# Redesigning a minibinder against an HTH hxlR-type domain-containing protein

The target is an HTH hxlR-type domain-containing protein.

Target sequence: MKGLVFAANCPSRKILLTLTSRWSVLILVALRDQRLRFNELKKLIDGISEKMLAQTLKLLEQDGFIFRQDYAEVPPRVDYQLTDFGREASDRLFDLTDWLENNISQLLEQQPRSDLVL

Starting binder: SDEEYEAIKARAKEEIAKNEKYQRLKKEYRETGDPEIGEEIKDIEFDYFVFAFDEAVEASGGEESLDAMLADVLKEDEEEEED

All structures and effects on binding here are computed predictions, not measurements.

## K9R and F49Y

Does the K9R/F49Y variant hold the target as well as the starting binder? Yes, just as well in the prediction, so the starting binder remains the working design. Arg9 in helix 1 gains a salt bridge to target Glu50. In helix 3, Tyr49 keeps the contact with target Phe38 but trades Ala54 for Glu50, with no evident net gain.

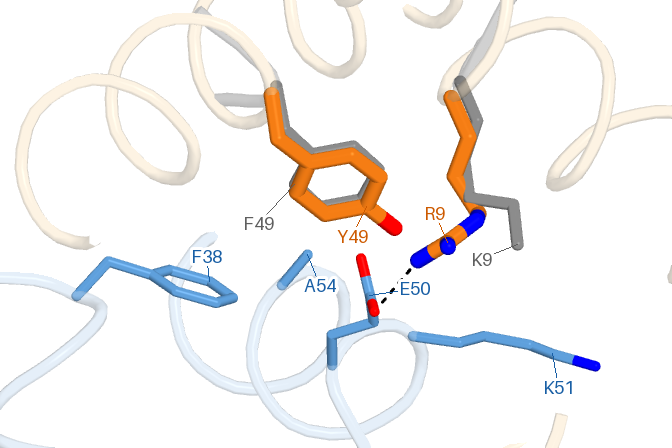
K9R and F49Y near target Phe38, Glu50 and Ala54, with old side chains gray, new ones orange and target residues blue. Each close-up shows one of several predicted models, with close polar atoms joined by dashes; a bond that most other predictions lack is treated as absent in the text.

## D47F and D77Q

What would you expect from D47F with D77Q? Expect roughly unchanged binding; neither is kept. In helix 3, Phe47 gives up a salt bridge to target Arg37 and a hydrogen bond to the Val78 backbone, and lies against Pro76, Arg77 and Val78. Binder loop residue Gln77 hydrogen-bonds to the backbone of target Arg22, which may compensate.

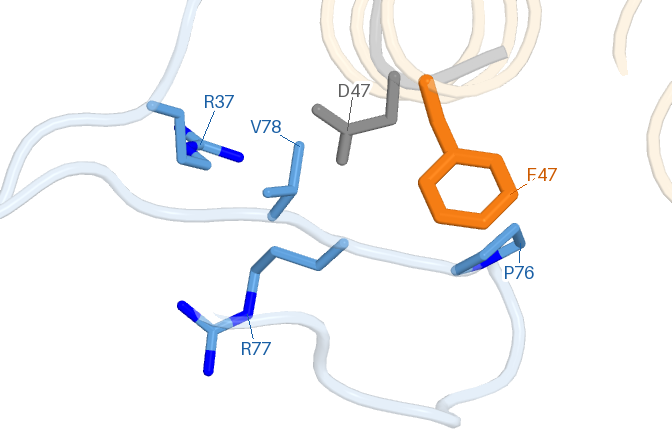
D47F beside target Arg37, Pro76, Arg77 and Val78.

## F46Y and D72H

Would F46Y and D72H make the complex more or less stable? About equally stable, as modelled, and neither is adopted. Tyr46 in helix 3 adds a hydrogen bond to target Glu50, while His72 in helix 4 preserves one to target Gln55. The new bond may merely replace one with water.

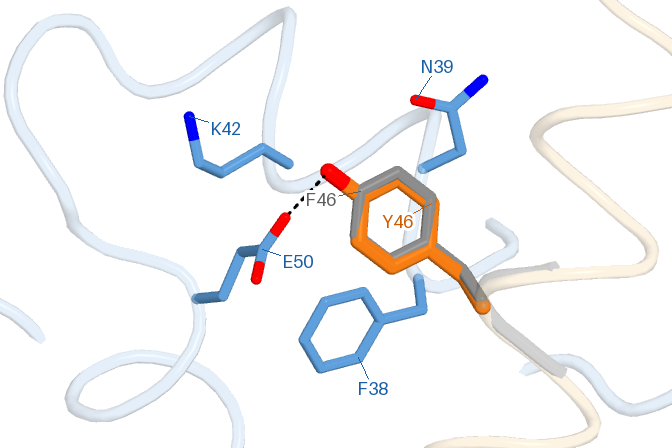
F46Y beside target Phe38, Asn39 and Glu50.

## D43A and D47F

Does the binder hold on as well with D43A and D47F? No, it is predicted to hold less well, and the pair is dropped. The variant cannot be placed reliably, so its contacts are unknown. Both aspartates form salt bridges to target Arg37 in the working design. Since D47F is tolerated alongside D77Q, the likely cost is losing Asp43, or both acids together.

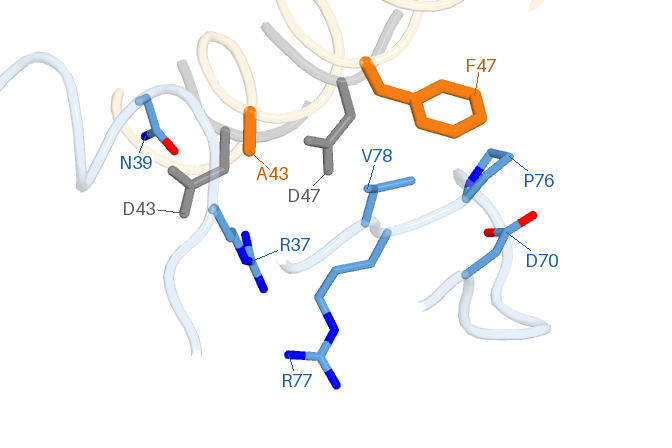
D43A and D47F with target Arg37, Asn39 and Val78.

## M69I and L70F

What should M69I and L70F do in helix 4? Expect much the same binding, leaving the working design unchanged. Ile69 retains target Gln55 and Leu59 but loses Lys58. Phe70 stays against target Lys14 and Leu59 and exchanges Thr18 for Leu17, apparently an even trade.

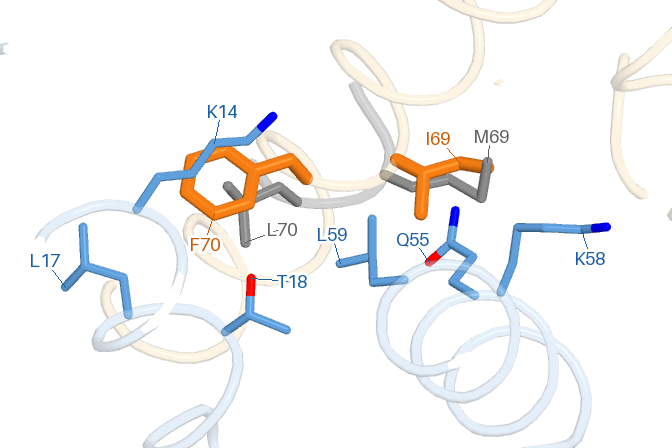
M69I and L70F among target Lys14, Leu17, Gln55 and Leu59.

## S1Y and F53R

With S1Y and F53R, is the complex more or less stable? Less stable, by prediction, so both are discarded. Binder Ser1 only grazes target Lys51, whereas Phe53 in helix 3 rests on target Ala54, Gln55 and Lys58. Arginine near that lysine could be repelled, but the variant's placement is too uncertain to tell.

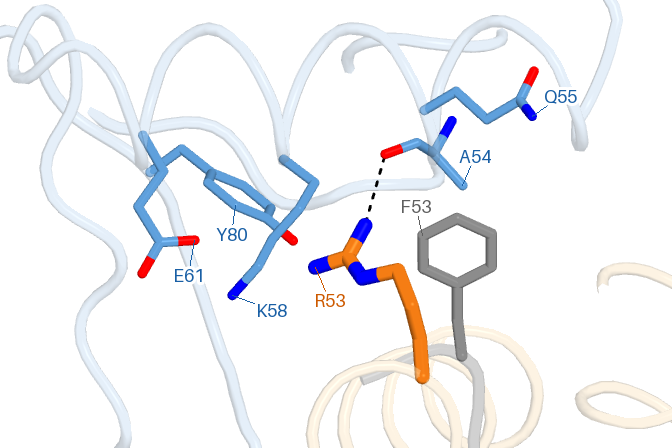
F53R with target Ala54, Gln55 and Lys58.

## K21F and V50F

Does the K21F/V50F variant keep its grip? No, its computed hold is weaker, and it is set aside. Position 21 in helix 2 touches target Pro75 either way. Phe50 in helix 3 keeps target Phe38 but shifts from Arg68 to Ala54, and helix 4 loses contacts with target Leu17 and Thr18. The larger ring may nudge the binder out of position.

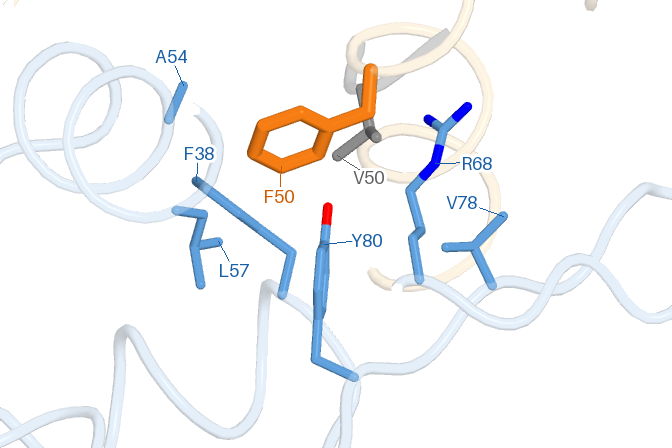
V50F among target Phe38, Ala54 and Arg68.

## M69R and D72V

What would you expect of M69R with D72V? Weaker binding, probably; neither is kept. The model gives no dependable arrangement. Arg69 would bring positive charge where methionine meets target Lys58 and Leu59, and Val72 cannot reproduce the side-chain hydrogen bond to target Gln55. Either could be responsible.

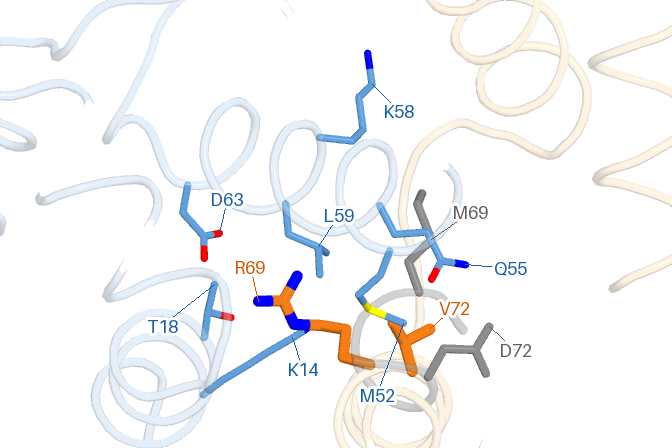
M69R and D72V laid onto the earlier design's pose, near target Gln55, Lys58 and Leu59.

## N19E and F46T

Would N19E and F46T raise or lower stability? Predicted stability is about equal, and the working design stands. Binder loop position 19 still touches target Pro75. Thr46 keeps target Phe38 and Asn39 but loses Glu50, which binder Phe49 picks up. The ring at 46 looks dispensable.

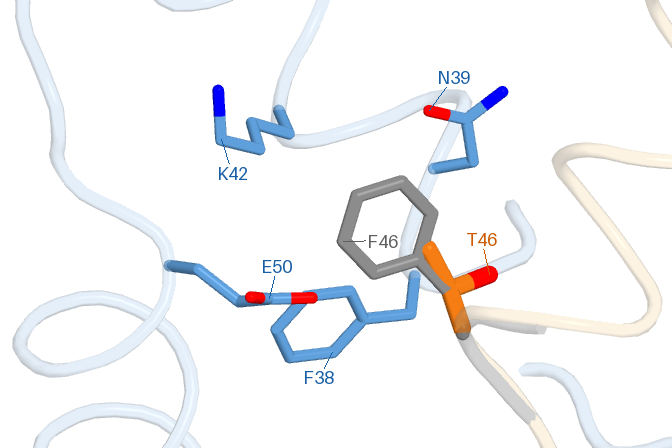
F46T beside target Phe38, Asn39 and Glu50.

## M69I and L70Y

Does the binder hold as well with M69I and L70Y? Yes, and even better in the prediction, so both enter the working design. Ile69 again loses target Lys58, while Tyr70 keeps target Lys14 and Leu59 but loses Thr18. Only a hydroxyl separates this from the M69I/L70F trial, suggesting that a polar tip suits the site, though the contacts show no new bond to explain it.

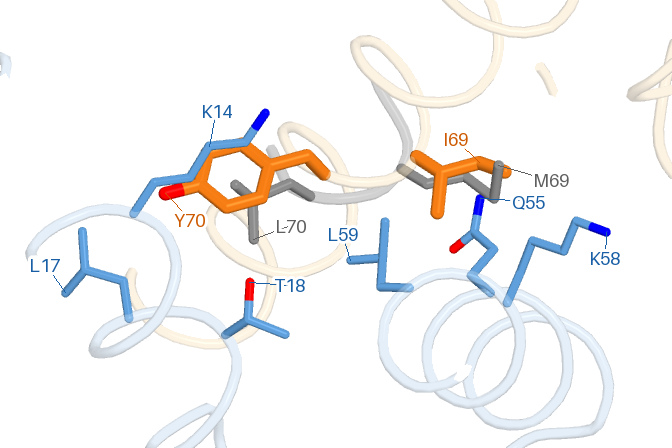
M69I and L70Y among target Lys14, Thr18, Gln55 and Leu59.

## N19D and F46G

What would N19D and F46G do to binding? Expect it to strengthen; both are carried forward. Asp19 stays against target Pro75. Gly46 loses target Asn39 and Glu50 and scarcely reaches Phe38, while binder Phe49 again takes up Glu50. Removing bulk may let helix 3 settle, but neither substitution is tested alone.

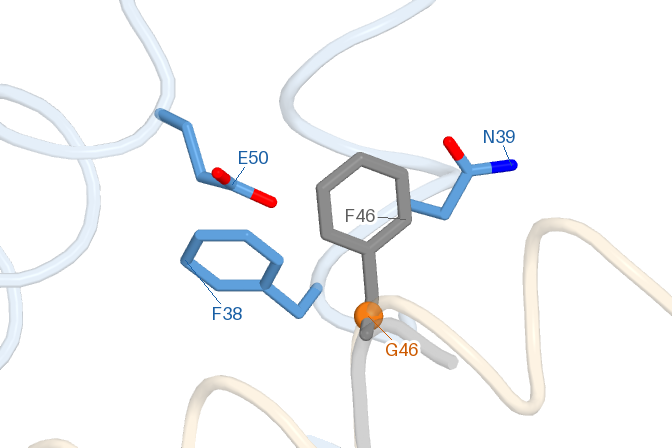
F46G beside target Phe38, Asn39 and Glu50.

## S1Q and Y70D

Is the complex more or less stable with S1Q and Y70D? About equally stable in the model, so Ser1 and Tyr70 stay. Position 1 still only brushes target Lys51. Binder Asp70 touches target Leu59 and forms a salt bridge to Lys14, which may make up for the missing ring.

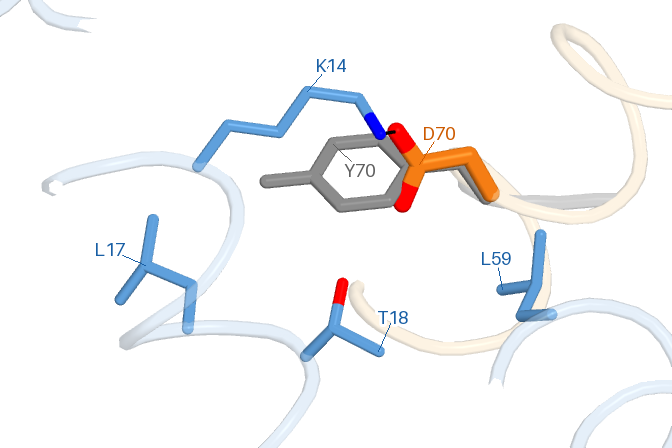
Y70D beside target Lys14 and Leu59.

## S1G and F51V

Does the S1G/F51V variant hold on as well as before? Yes, its predicted hold is better, and it becomes the working design. Gly1 has no lasting target contact. In helix 3, Phe51 lies against target Asp70, Pro76 and Val78, whereas Val51 only skims that area. Neighboring binder Val50 now reaches target Val78, hinting at a closer fit, although the credit cannot be divided between the substitutions.

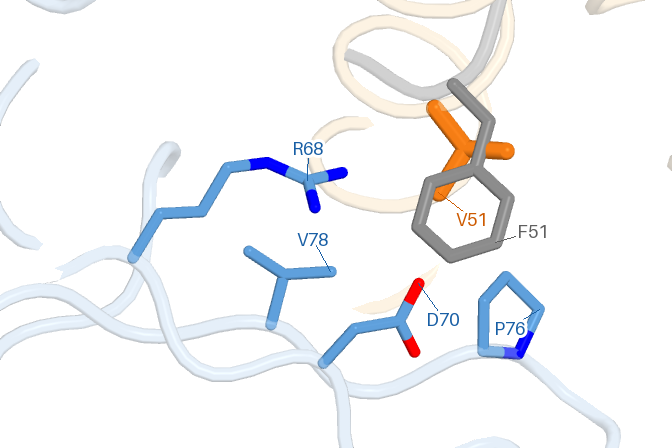
F51V near target Arg68, Asp70, Pro76 and Val78.

## Y5F and K13R

What would you expect from Y5F and K13R in helix 1? Expect roughly unchanged binding; neither is retained. Phe5 loses tyrosine's hydrogen bond to target Glu50 but rests against both Glu50 and Lys51. Binder position 13 makes no steady contact either way.

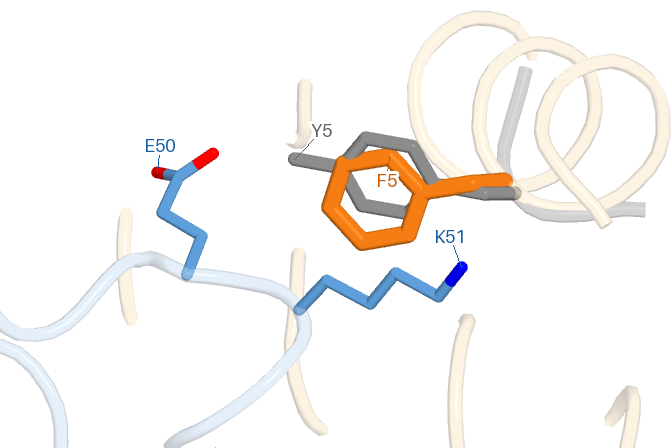
Y5F beside target Glu50 and Lys51.

## Y5F and I16V

Would Y5F with I16V alter stability? The computed complex is about equally stable, and the working design stays. Phe5 again trades the hydrogen bond for ring contact, while position 16 in helix 1 remains off the interface.

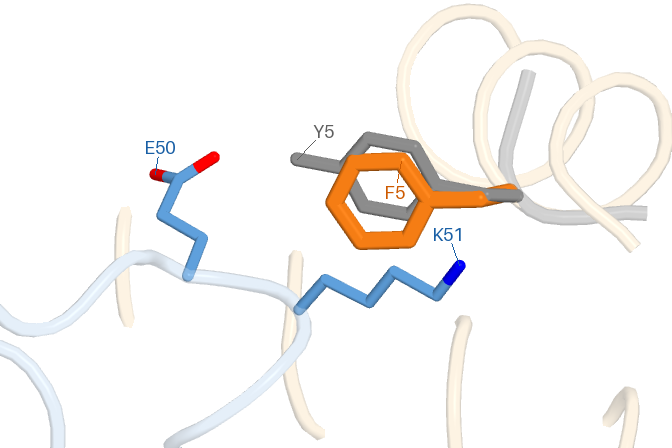
Y5F with target Glu50 and Lys51.

## Y5F and D83N

Does the binder hold as well with Y5F and D83N? Yes, just as well by prediction, and neither is adopted. The binder's terminal residue 83 has no steady partner before or after, and Phe5 meets target Glu50 and Lys51. Together, the Y5F trials suggest the hydroxyl matters little.

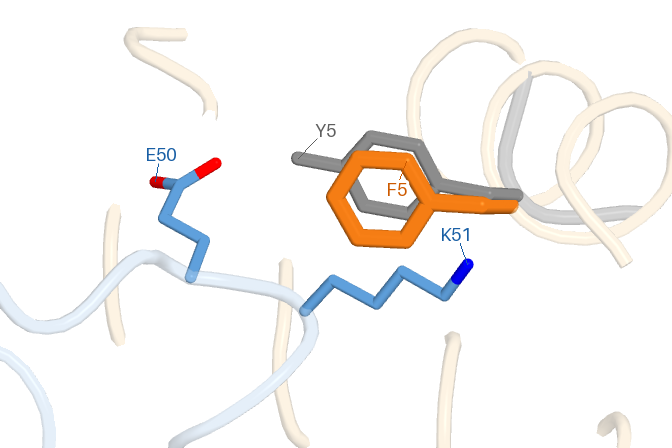
Y5F next to target Glu50 and Lys51.

## Y5D and D19F

What should follow from Y5D and D19F? Expect much weaker binding; both are rejected. Asp5 loses target Glu50 and Lys51, Phe19 loses target Pro75, and binder Asp2 loses its salt bridge to Lys51. Replacing a ring with an acid near Glu50 plausibly pushes helix 1 away, though D19F may contribute.

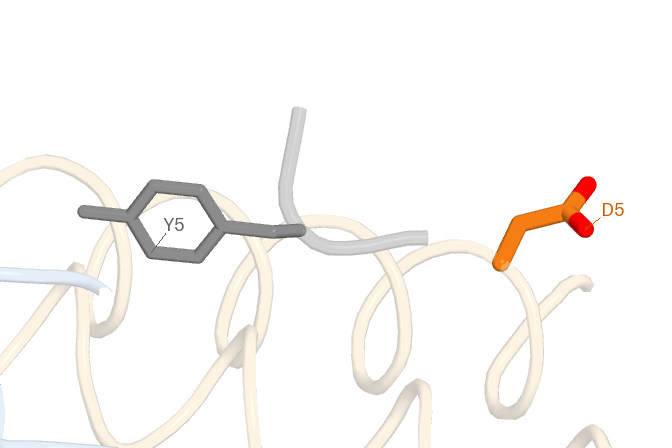
Y5D, with the old binder laid onto the new pose and no target residue close enough to draw.

## I44T and D47P

Would I44T and D47P leave the complex more or less stable? Far less stable, as predicted, so neither is kept. Thr44 weakens the contact with target Pro75. Pro47 still touches target Pro76 through Val78 but loses the Arg37 salt bridge and the Val78 backbone hydrogen bond. Phe47 also loses those bonds in a tolerated variant, so proline's strain on helix 3, or the change at 44, may matter more.

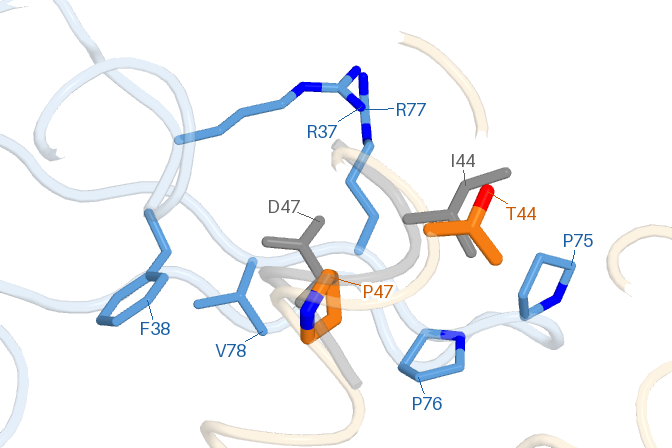
I44T and D47P near target Arg37, Pro75, Pro76 and Val78.

## What this target wants

The best design carries S1G, N19D, F46G, F51V, M69I and L70Y, and is predicted to bind far better than the starting binder.

Final sequence: GDEEYEAIKARAKEEIAKDEKYQRLKKEYRETGDPEIGEEIKDIEGDYFVVAFDEAVEASGGEESLDAIYADVLKEDEEEEED

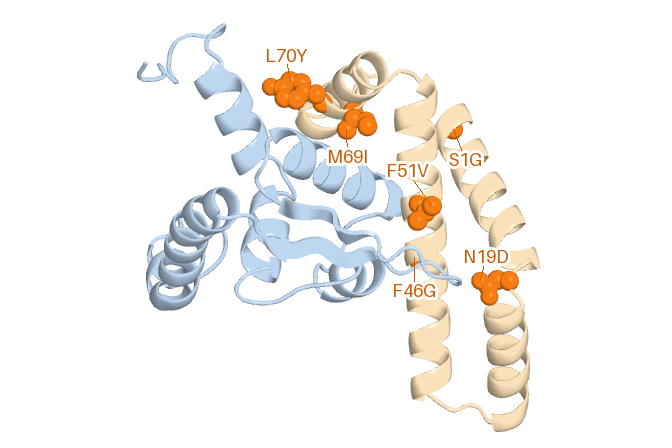
The final complex, with the target pale blue, the binder pale orange and side chains that differ from the start as orange spheres.

The predictions favor an acidic helix 3 facing the target's basic residues: binder Glu39 pairs with Lys43, Asp47 with Arg37, and Asp54 with Lys58 and Arg68, while binder Asp43 meets Arg37 and Asn39. They also favor nonpolar cover, with binder Phe49 and Val50 on target Phe38, Phe53 on Ala54 and Gln55, and Ile44 and Tyr48 on Pro75.

On the flanks, they favor an aromatic ring at binder position 5, a hydrophobic residue at 69 against target Leu59, and tyrosine or aspartate at 70 beside target Lys14. Small side chains at binder positions 46 and 51 accompany predicted gains, each alongside another substitution, so more contact is not always better.

Judging from paired substitutions, the predictions argue against removing both acids at binder positions 43 and 47, placing arginine at 53 or 69, enlarging Val50 to phenylalanine, putting an acid at 5, or introducing proline at 47 in helix 3.